Interviewer: The target is the N-terminal domain-containing protein of the co-chaperone DjlA type from Nostocales, possibly just one domain of it: MLKSLQSFLGVLSQPESHQDEREATIELMIMTMYVDKSLKLAEDDVINQYLSHITWESPLTIEQYLGKATARVRASLSDAEKRKTLLEEINTKFSSREVKQQALKACHNLAAADGDLISEEKEFLDTVAQVFQVG

The starting binder is a 114-residue nanobody: QVQLVESGGGLVQAEGSLRLSCLVSGDIFYIFSMGWYRQAPGKQREFVARILIGGITVYADSVRGRFTISKDNSKKTLYLQMGSLQPEDTAVYYCRLLGRGEYWGQGTQVTVSS

Structure prediction before any mutation:
């Protein structure tokens, strides 16, 4: 479960990754964390480690970016159309179908951490698969 | 480089309230998750509350409904508002900042008298 998340984040922390993919990864992880209200502290630890090791190549500081990303994700949580729009934007930032497939698997594993998916998690994962055209 | 300084501990009667503060040096305050842990005499350090990446708050079951974690980015300060305090809340309370290393404060003593 954490293994898929750690593997995905490990790939995207490499120096060869692009800034757009780092931003997409951060937004997707925050979205996934907020859908699963039973998110464990261990998952948060992994995301903090990712943030501490990435290279940041933007006119915005990572602190400024996180403020914006968090606000966008929170705004999207109660409105399925806003979630889809945000996921469409995230989708344009990933470089390959293979990365998108890994991202979907990581989201699924994180959302299923405590067993069966609830309807909100299922809907979110279906939307991710739809938008990323994987699945 | 990064320093965490707790304050606000002390002696309080049961059912009382305290607010703990943790002042953070540096500009990484609102990037990483922050939280509170505590260690009672003769016990292992235990989780109390955390603000996760993205702002969700999580509490240990033993404090849910009585404690509130919050932060003020402009003051670079993490807070723990503790209400309905009981003698079992007696402990040294530690502030933690996540990230690349382990960043902990020195601790502040909270003693709840019956």
């Amino acid at each position: 479960m954490l293994k898929s998340l750690q593997s995905f984040l490990g790939v995207l922390s490499q120096p060869e990754s692009h800034q757009d993919e780092r931003e997409a990864t951060i937004e997707l992880m925050i979205m996934t964390m907020y859908v699963d209200k039973s998110l464990k502290l261990a998952e948060d630890d992994v995301i903090n480690q990712y943030l501490s090791h990435i290279t940041w190549e933007s006119p915005l500081t990572i602190e400024q970016y996180l403020g914006k990303a968090t606000a966008r994700v929170r705004a999207s949580l109660s409105d399925a159309e806003k979630r889809k729009t945000l996921l469409e934007e995230i989708n344009t930032k990933f470089s390959s179908r293979e990365v998108k497939q890994q991202a979907l698997k990581a989201c699924h594993n994180l959302a299923a951490a405590d067993g069966d998916l609830i309807s909100e998690e299922k809907e979110f994962l279906d939307t991710v698969a739809q938008v990323f055209q994987v699945g | 480089q990064v320093q965490l300084v707790e304050s606000g501990g002390g002696l309080v009667q049961a059912e009382g309230s305290l607010r703990l503060s943790c002042l953070v040096s540096g500009d990484i305050f609102y990037i990483f998750s922050m939280g509170w842990y505590r260690q009672a005499p003769g016990k292992q350090r235990e989780f109390v509350a955390r603000i996760l990446i993205g702002g969700i708050t999580v509490y240990a079951d033993s404090v849910r409904g009585r404690f509130t974690i919050s932060k003020d980015n402009s003051k670079k300060t993490l807070y723990l508002q503790m209400g309905s305090l009981q003698p079992e809340d007696t402990a040294v309370y530690y502030c933690r900042l996540l990230g690349r290393g382990e960043y902990w404060g020195q601790g502040t003593q909270v003693t709840v008298s019956s």

Where do they meet?

Designer: On a helical face of the target. Nothing here is measured in a lab: structures and outcomes alike are computed. Numbering runs sequentially along each chain, with no antibody scheme.

In the binder's CDR2 loop, R50 forms salt bridges with target D44 and D45, while L52, I53 and I56 lie against a patch including target M33, Y34 and I47. In CDR1, S33 hydrogen-bonds to target D44 and N48. Framework residue F47 rests on target L41, and CDR3 reaches target D45, N48 and S52. Each variant is compared with the template, meaning the best design so far.

Interviewer: Is the L52E variant expected to keep, gain or lose binding?

Designer: It is likely to lose a great deal. Binder L52 sits against target M33 and D44, and with glutamate there the binder cannot be placed reliably. A negative charge beside D44, replacing a greasy side chain, is a plausible cause.

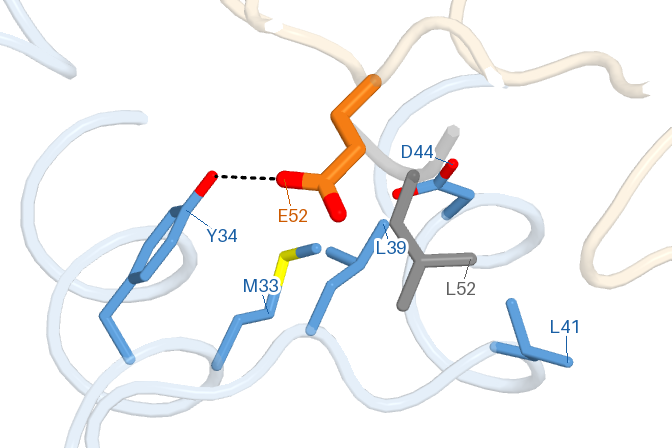
L52E near target M33, L41 and D44, with the old side chain gray, the new one orange and target residues blue. Here and below, any dashes link polar atoms that lie close in one sampled model; a bond that most other predictions lack is treated as absent in the text.

Interviewer: Does F32L bring stronger binding than the template's?

Designer: No, predicted binding is about the same, so F32 stays. Either side chain at this CDR1 position touches target N48 and L51, suggesting that the aromatic ring is dispensable. Elsewhere, binder R50 gains a hydrogen bond to the backbone of target L41, and binder R100 leaves target S52.

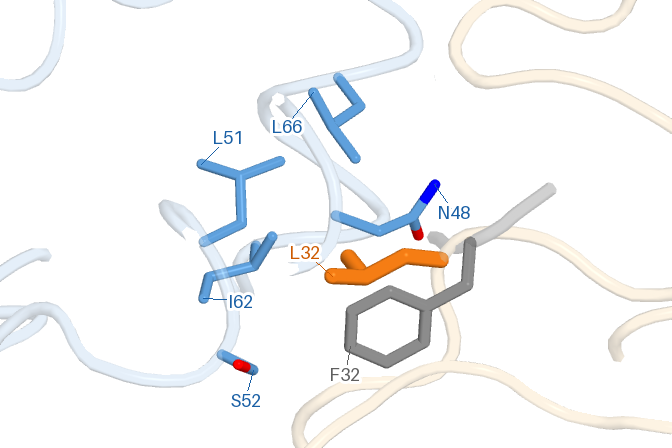
F32L beside target N48, L51 and L66.

Interviewer: Tell me plainly whether L52K with G55A helps or harms binding.

Designer: It harms predicted binding. Lysine keeps leucine's contacts with target M33 and D44, while alanine loses glycine's faint contact with target Y34 and R74. New polar contacts appear, including a salt bridge from binder R96 to target D45, but binder G54 loses its backbone hydrogen bond to target R74, and binder L98 leaves target N48. Either mutation could be responsible.

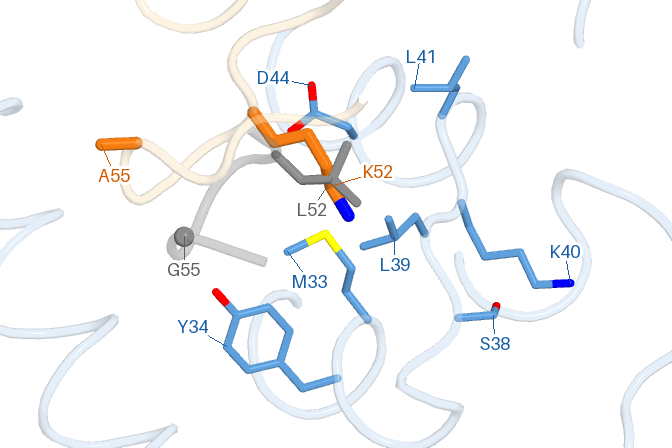
L52K and G55A near target M33, Y34 and D44.

Interviewer: Does I53R leave binding better or worse?

Designer: Far worse, by prediction. Binder I53 nestles against target I47 and N48, and its backbone hydrogen-bonds to target D44. The arginine variant has no dependable docking arrangement. A long, charged side chain probably suits this largely nonpolar spot poorly.

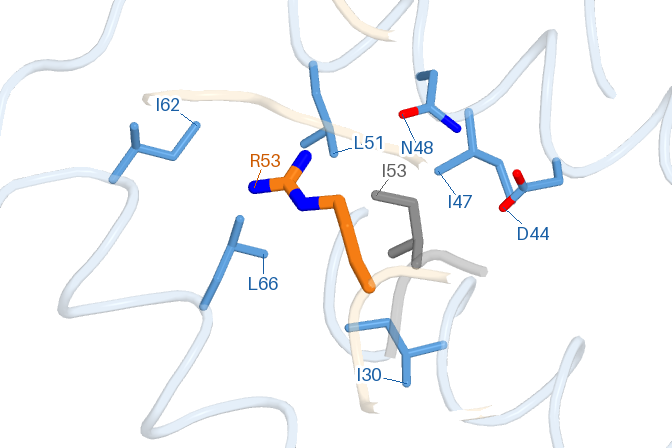
I53R, with the variant laid onto the earlier design's pose, among target D44, I47, N48 and L66.

Interviewer: Should I expect I31N with I53L to keep, gain or lose binding?

Designer: It is likely to gain, and this variant becomes the template. Binder I31 only grazes target E63, whereas asparagine lies against it and hydrogen-bonds to its backbone. The backbones of binder F29 and Y30 also bond to E63. Binder L53 keeps the contact with target I47 and the backbone bond to D44, drops N48, and adds a backbone bond to target Y34.

Binder F32 trades target L51 for E63, and binder R100 leaves target S52. Both mutated loops seem better anchored, but neither mutation can take the credit alone.

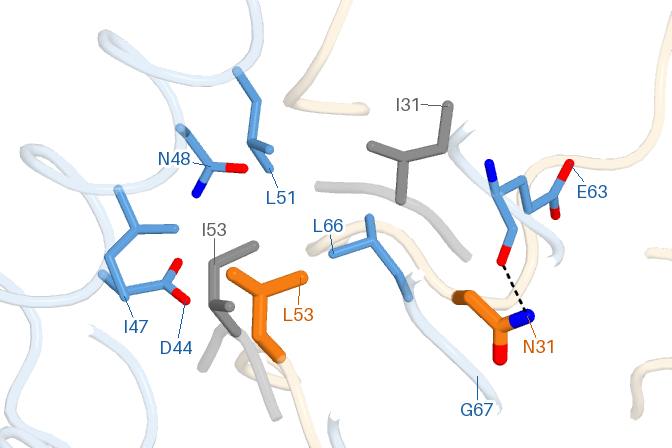
I31N and I53L with target D44, I47, E63 and L66.

Interviewer: Does R50F strengthen binding?

Designer: No, predicted binding weakens sharply. Binder R50 leans on target L41 and pairs with the acidic D44 and D45, and with phenylalanine no convincing complex emerges. A neutral ring cannot form salt bridges, which this particular template may depend on.

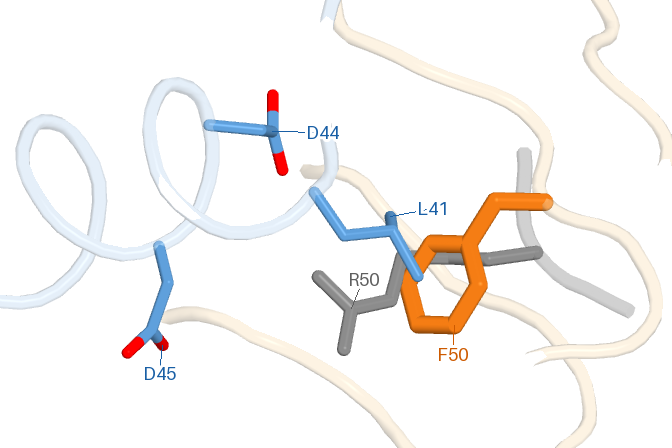
R50F beside target L41, D44 and D45.

Interviewer: Do R100W and G101N together help or harm?

Designer: They harm modelled binding. In this template, R100 in CDR3 hydrogen-bonds to the backbones of target L51 and I54 and touches target I62. Tryptophan instead rests on target S52, and binder N101 loses glycine's slight contact with that serine. Binder F32 regains target L51, but binder F29 loses its bond to target E63. The lost hydrogen bonds may explain the decline, though the two mutations cannot be separated.

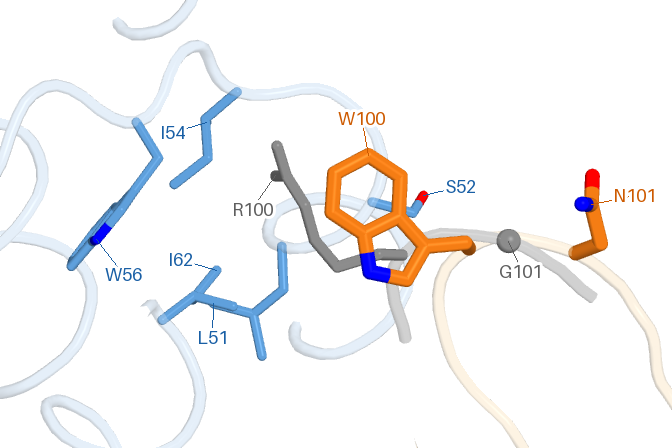
R100W and G101N near target L51, S52, I54 and I62.

Interviewer: Tell me whether F29Y with S33R binds better or worse than the template.

Designer: Much worse, as predicted here, with no reliable placement. Binder F29 bonds to target E63 through its backbone, and the small S33 hydrogen-bonds to target D44 and N48. Arginine may be too bulky for serine's place despite the nearby acid, but F29Y could contribute too.

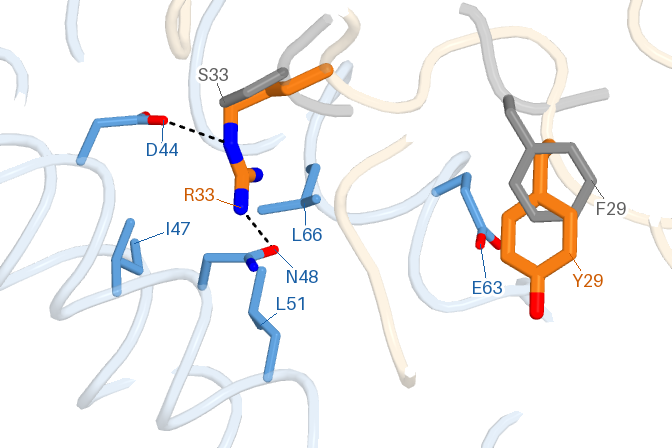
F29Y and S33R with target D44, N48 and E63.

Interviewer: Is L52I expected to keep, gain or lose binding?

Designer: It is expected to gain, so L52I joins I31N and I53L in the template. Leucine at this stage touches target L39 and D44, while isoleucine touches target M33, K40 and D44. Both are nonpolar and equal in size, so branching closer to the backbone presumably fits this surface better.

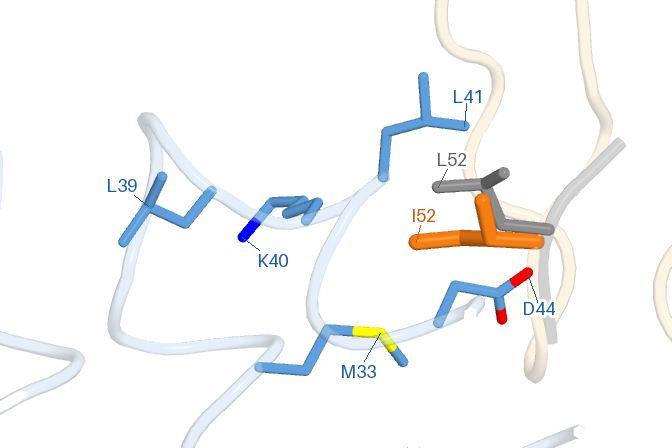
L52I among target M33, L39, K40 and D44.

Interviewer: Does Y30H with F32Y bring stronger binding?

Designer: No, computed binding weakens. Binder Y30 lies against target E63 and bonds to it through the backbone, whereas histidine hardly reaches it. Binder Y32 keeps phenylalanine's contact with target L66 and adds E63, to which binder N31 also gains a hydrogen bond. The loss at position 30 may outweigh those gains, but neither mutation is tested alone.

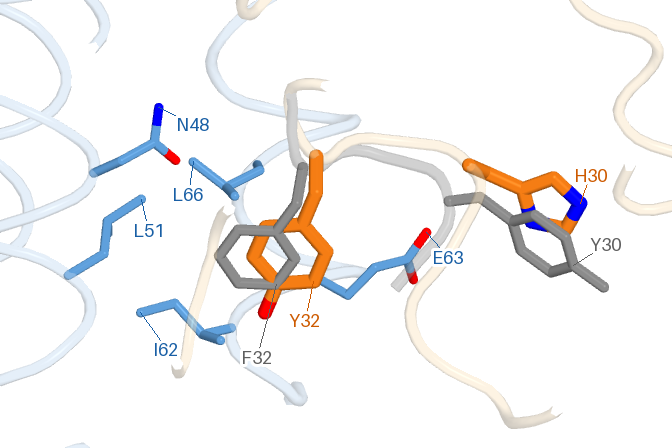
Y30H and F32Y near target I62, E63 and L66.

Interviewer: Plainly, does F29L with L53H help or harm?

Designer: It harms predicted binding severely. Binder F29 now only brushes target E63, while binder L53 sits on target I47 with backbone bonds to Y34 and D44. The variant finds no trustworthy position. A polar ring may fit poorly beside I47, although F29L cannot be excluded as a cause.

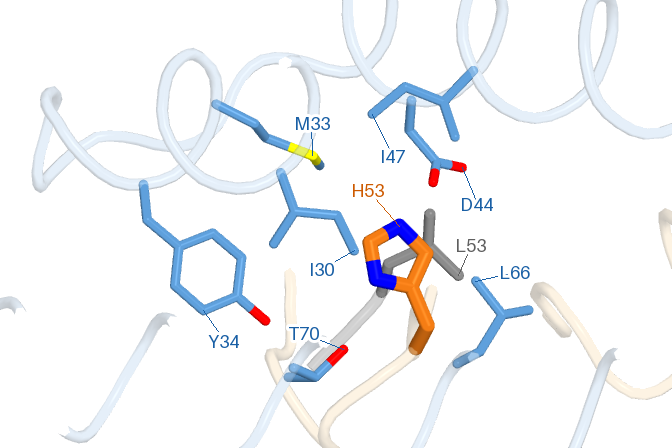
L53H among target Y34, D44, I47 and L66.

Interviewer: Is binding better or worse with F32S and R50F?

Designer: Neither; it is predicted to be about equal, and the template stays. Binder S32 gives up target L66 and just skims E63. Binder F50 keeps target L41 but loses the salt bridges, and binder Y30 loses its hold on target E63.

The contacts do not explain this tolerance. R50F alone is very damaging in the earlier template, so the need for arginine appears to depend on context, perhaps on F32S or L52I.

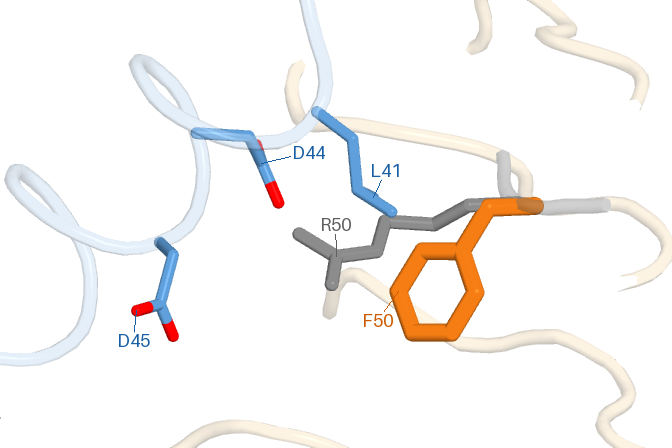
R50F next to target L41, D44 and D45.

Interviewer: Would F29M with L53E keep, gain or lose binding?

Designer: It is likely to lose heavily. Binder F29 has only its marginal contact with target E63, but L53E puts an acid where leucine meets target I47, close to the acidic D44. No credible complex results. Charge repulsion and lost nonpolar contact are reasonable guesses, with the share of F29M unknown.

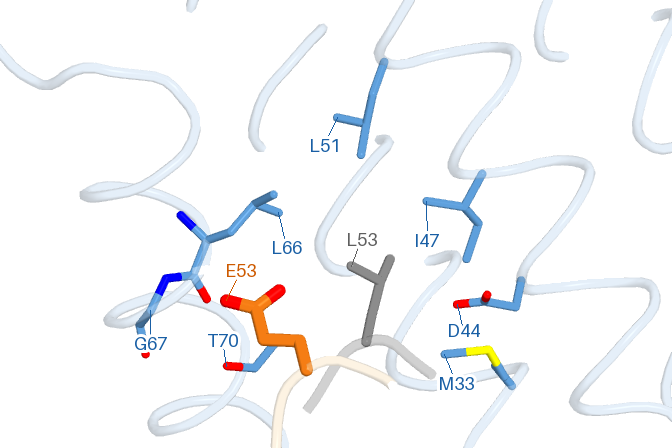
L53E, with the variant laid onto the earlier design's pose, near target D44, I47 and L66.

Interviewer: Does F29R alone give stronger binding?

Designer: No, predicted binding is far weaker, although both side chains scarcely touch target E63. Binder Y30 stops resting on E63, and binder N31 loses its bond to that residue's backbone and its contact with target L66. Binder R50 and L53 gain contacts, apparently without compensating. Phenylalanine may support the shape of CDR1, so the earlier paired mutations at position 29 cannot be assumed harmless.

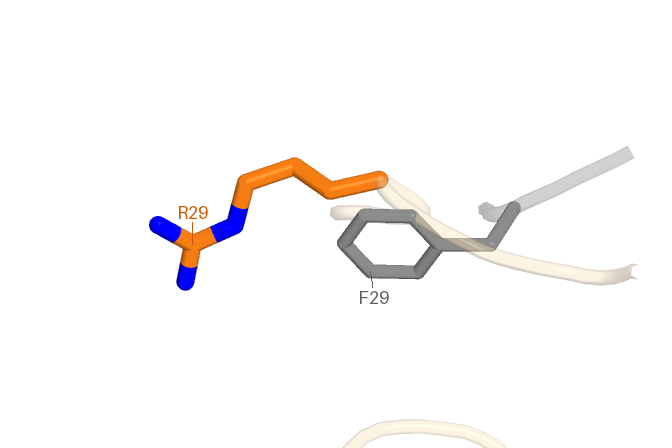
F29R, with the old binder laid onto the new pose and no target residue close enough to be drawn.

Interviewer: Tell me whether Y30R helps or harms.

Designer: Neither, really, in the prediction, so Y30 stays. Arginine preserves both the backbone hydrogen bond and the packing against target E63, and binder G54 gains a backbone bond to target Y34. Keeping that contact seems to be enough, with no evident reward for a positive charge.

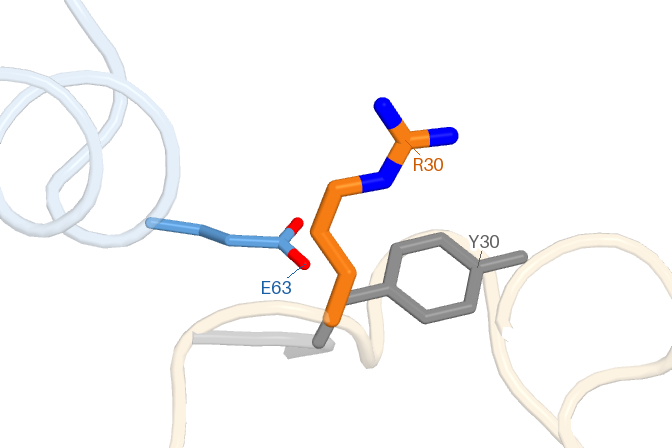
Y30R beside target E63.

Interviewer: Does G54N leave binding better or worse?

Designer: Worse, in the model. Binder G54 lightly touches target Y34, T70 and R74. Asparagine instead lies against target M33 and bonds to its backbone, and binder I52 picks up target L39. However, binder Y30 loses target E63, and binder N31 loses target G67. Making room for a side chain in CDR2 may shift the binder at CDR1's expense.

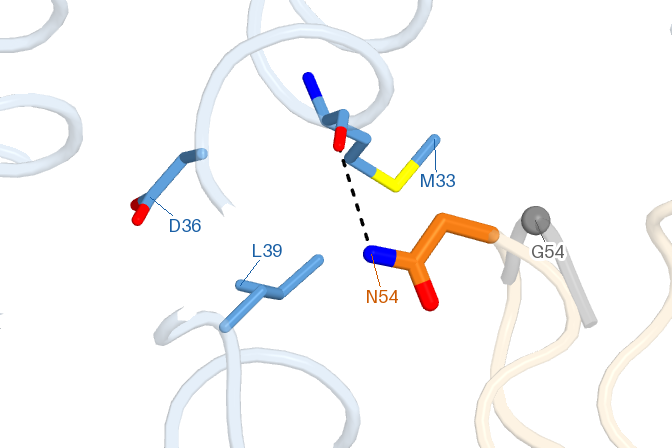
G54N, with the old binder laid onto the new pose, near target M33, D36 and L39.

Interviewer: Is R50K with L53M expected to keep, gain or lose binding?

Designer: A large loss is expected. The template has R50 paired with target D44 and D45 and L53 against target I47, while the variant cannot be docked with confidence. Lysine retains the charge and methionine the nonpolar character, so shape may matter at one or both positions.

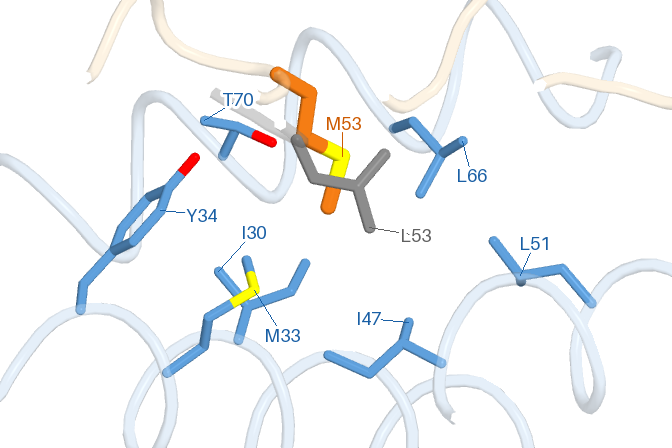
L53M among target M33, Y34, I47 and L66.

Interviewer: Does R50L with L53V bind more strongly than the template?

Designer: No, modelled binding falls steeply. Binder L50 touches target D44 but forms no salt bridges. Binder V53 meets target L66 in place of I47 and lacks the backbone bonds to target Y34 and D44. Binder Y30 also loses its bond to target E63, and binder N31 leaves target G67. The disruption spans both loops and cannot be assigned to one mutation.

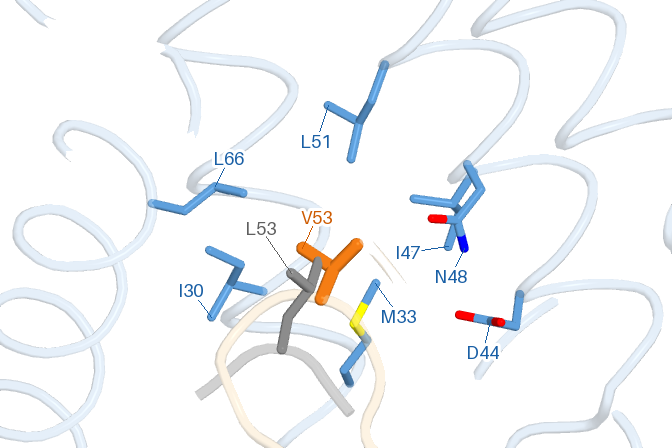
L53V near target D44, I47 and L66.

Interviewer: Which design is best overall?

Designer: The one carrying I31N, L52I and I53L: QVQLVESGGGLVQAEGSLRLSCLVSGDIFYNFSMGWYRQAPGKQREFVARIILGGITVYADSVRGRFTISKDNSKKTLYLQMGSLQPEDTAVYYCRLLGRGEYWGQGTQVTVSS

Its predicted binding is far better than the starting design's, and its interface is modelled with moderate confidence.

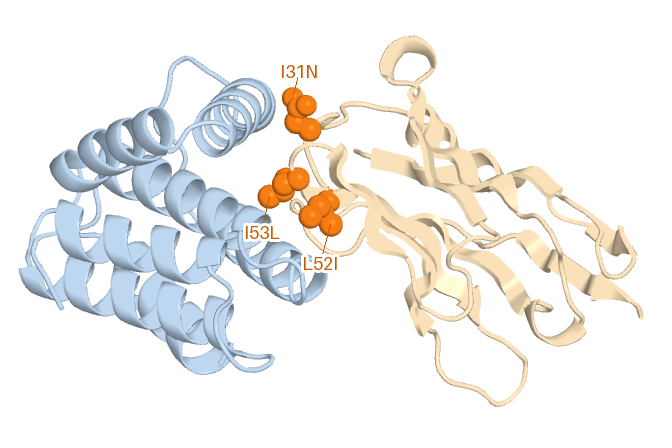
The whole final complex, with the target pale blue, the binder pale orange and side chains that differ from the start as orange spheres.

Interviewer: What does this target want from a binder?

Designer: The predictions favor closely fitting nonpolar side chains in CDR2: isoleucine at 52 against target M33, K40 and D44, and leucine at 53 against target I47, with its backbone bonded to Y34 and D44. Binder F47, I56 and L98 add packing, though they are never varied.

They also favor polar anchors. Binder S33 bonds to target D44 and N48, and binder R50 pairs with target D44 and D45, although one variant manages without it. In CDR1, asparagine at 31 and tyrosine or arginine at 30 hold target E63. The benefit of N31 and L53 is seen only jointly. Binder position 32 looks more forgiving.

The predictions argue for keeping binder F29 and G54 despite their slight contacts, and against charge in the nonpolar patch, especially glutamate at 52 or arginine at 53. Paired mutations also suggest caution over enlarging binder S33 or replacing R100. A new local contact is worth little if CDR1 loses its hold on the target in exchange.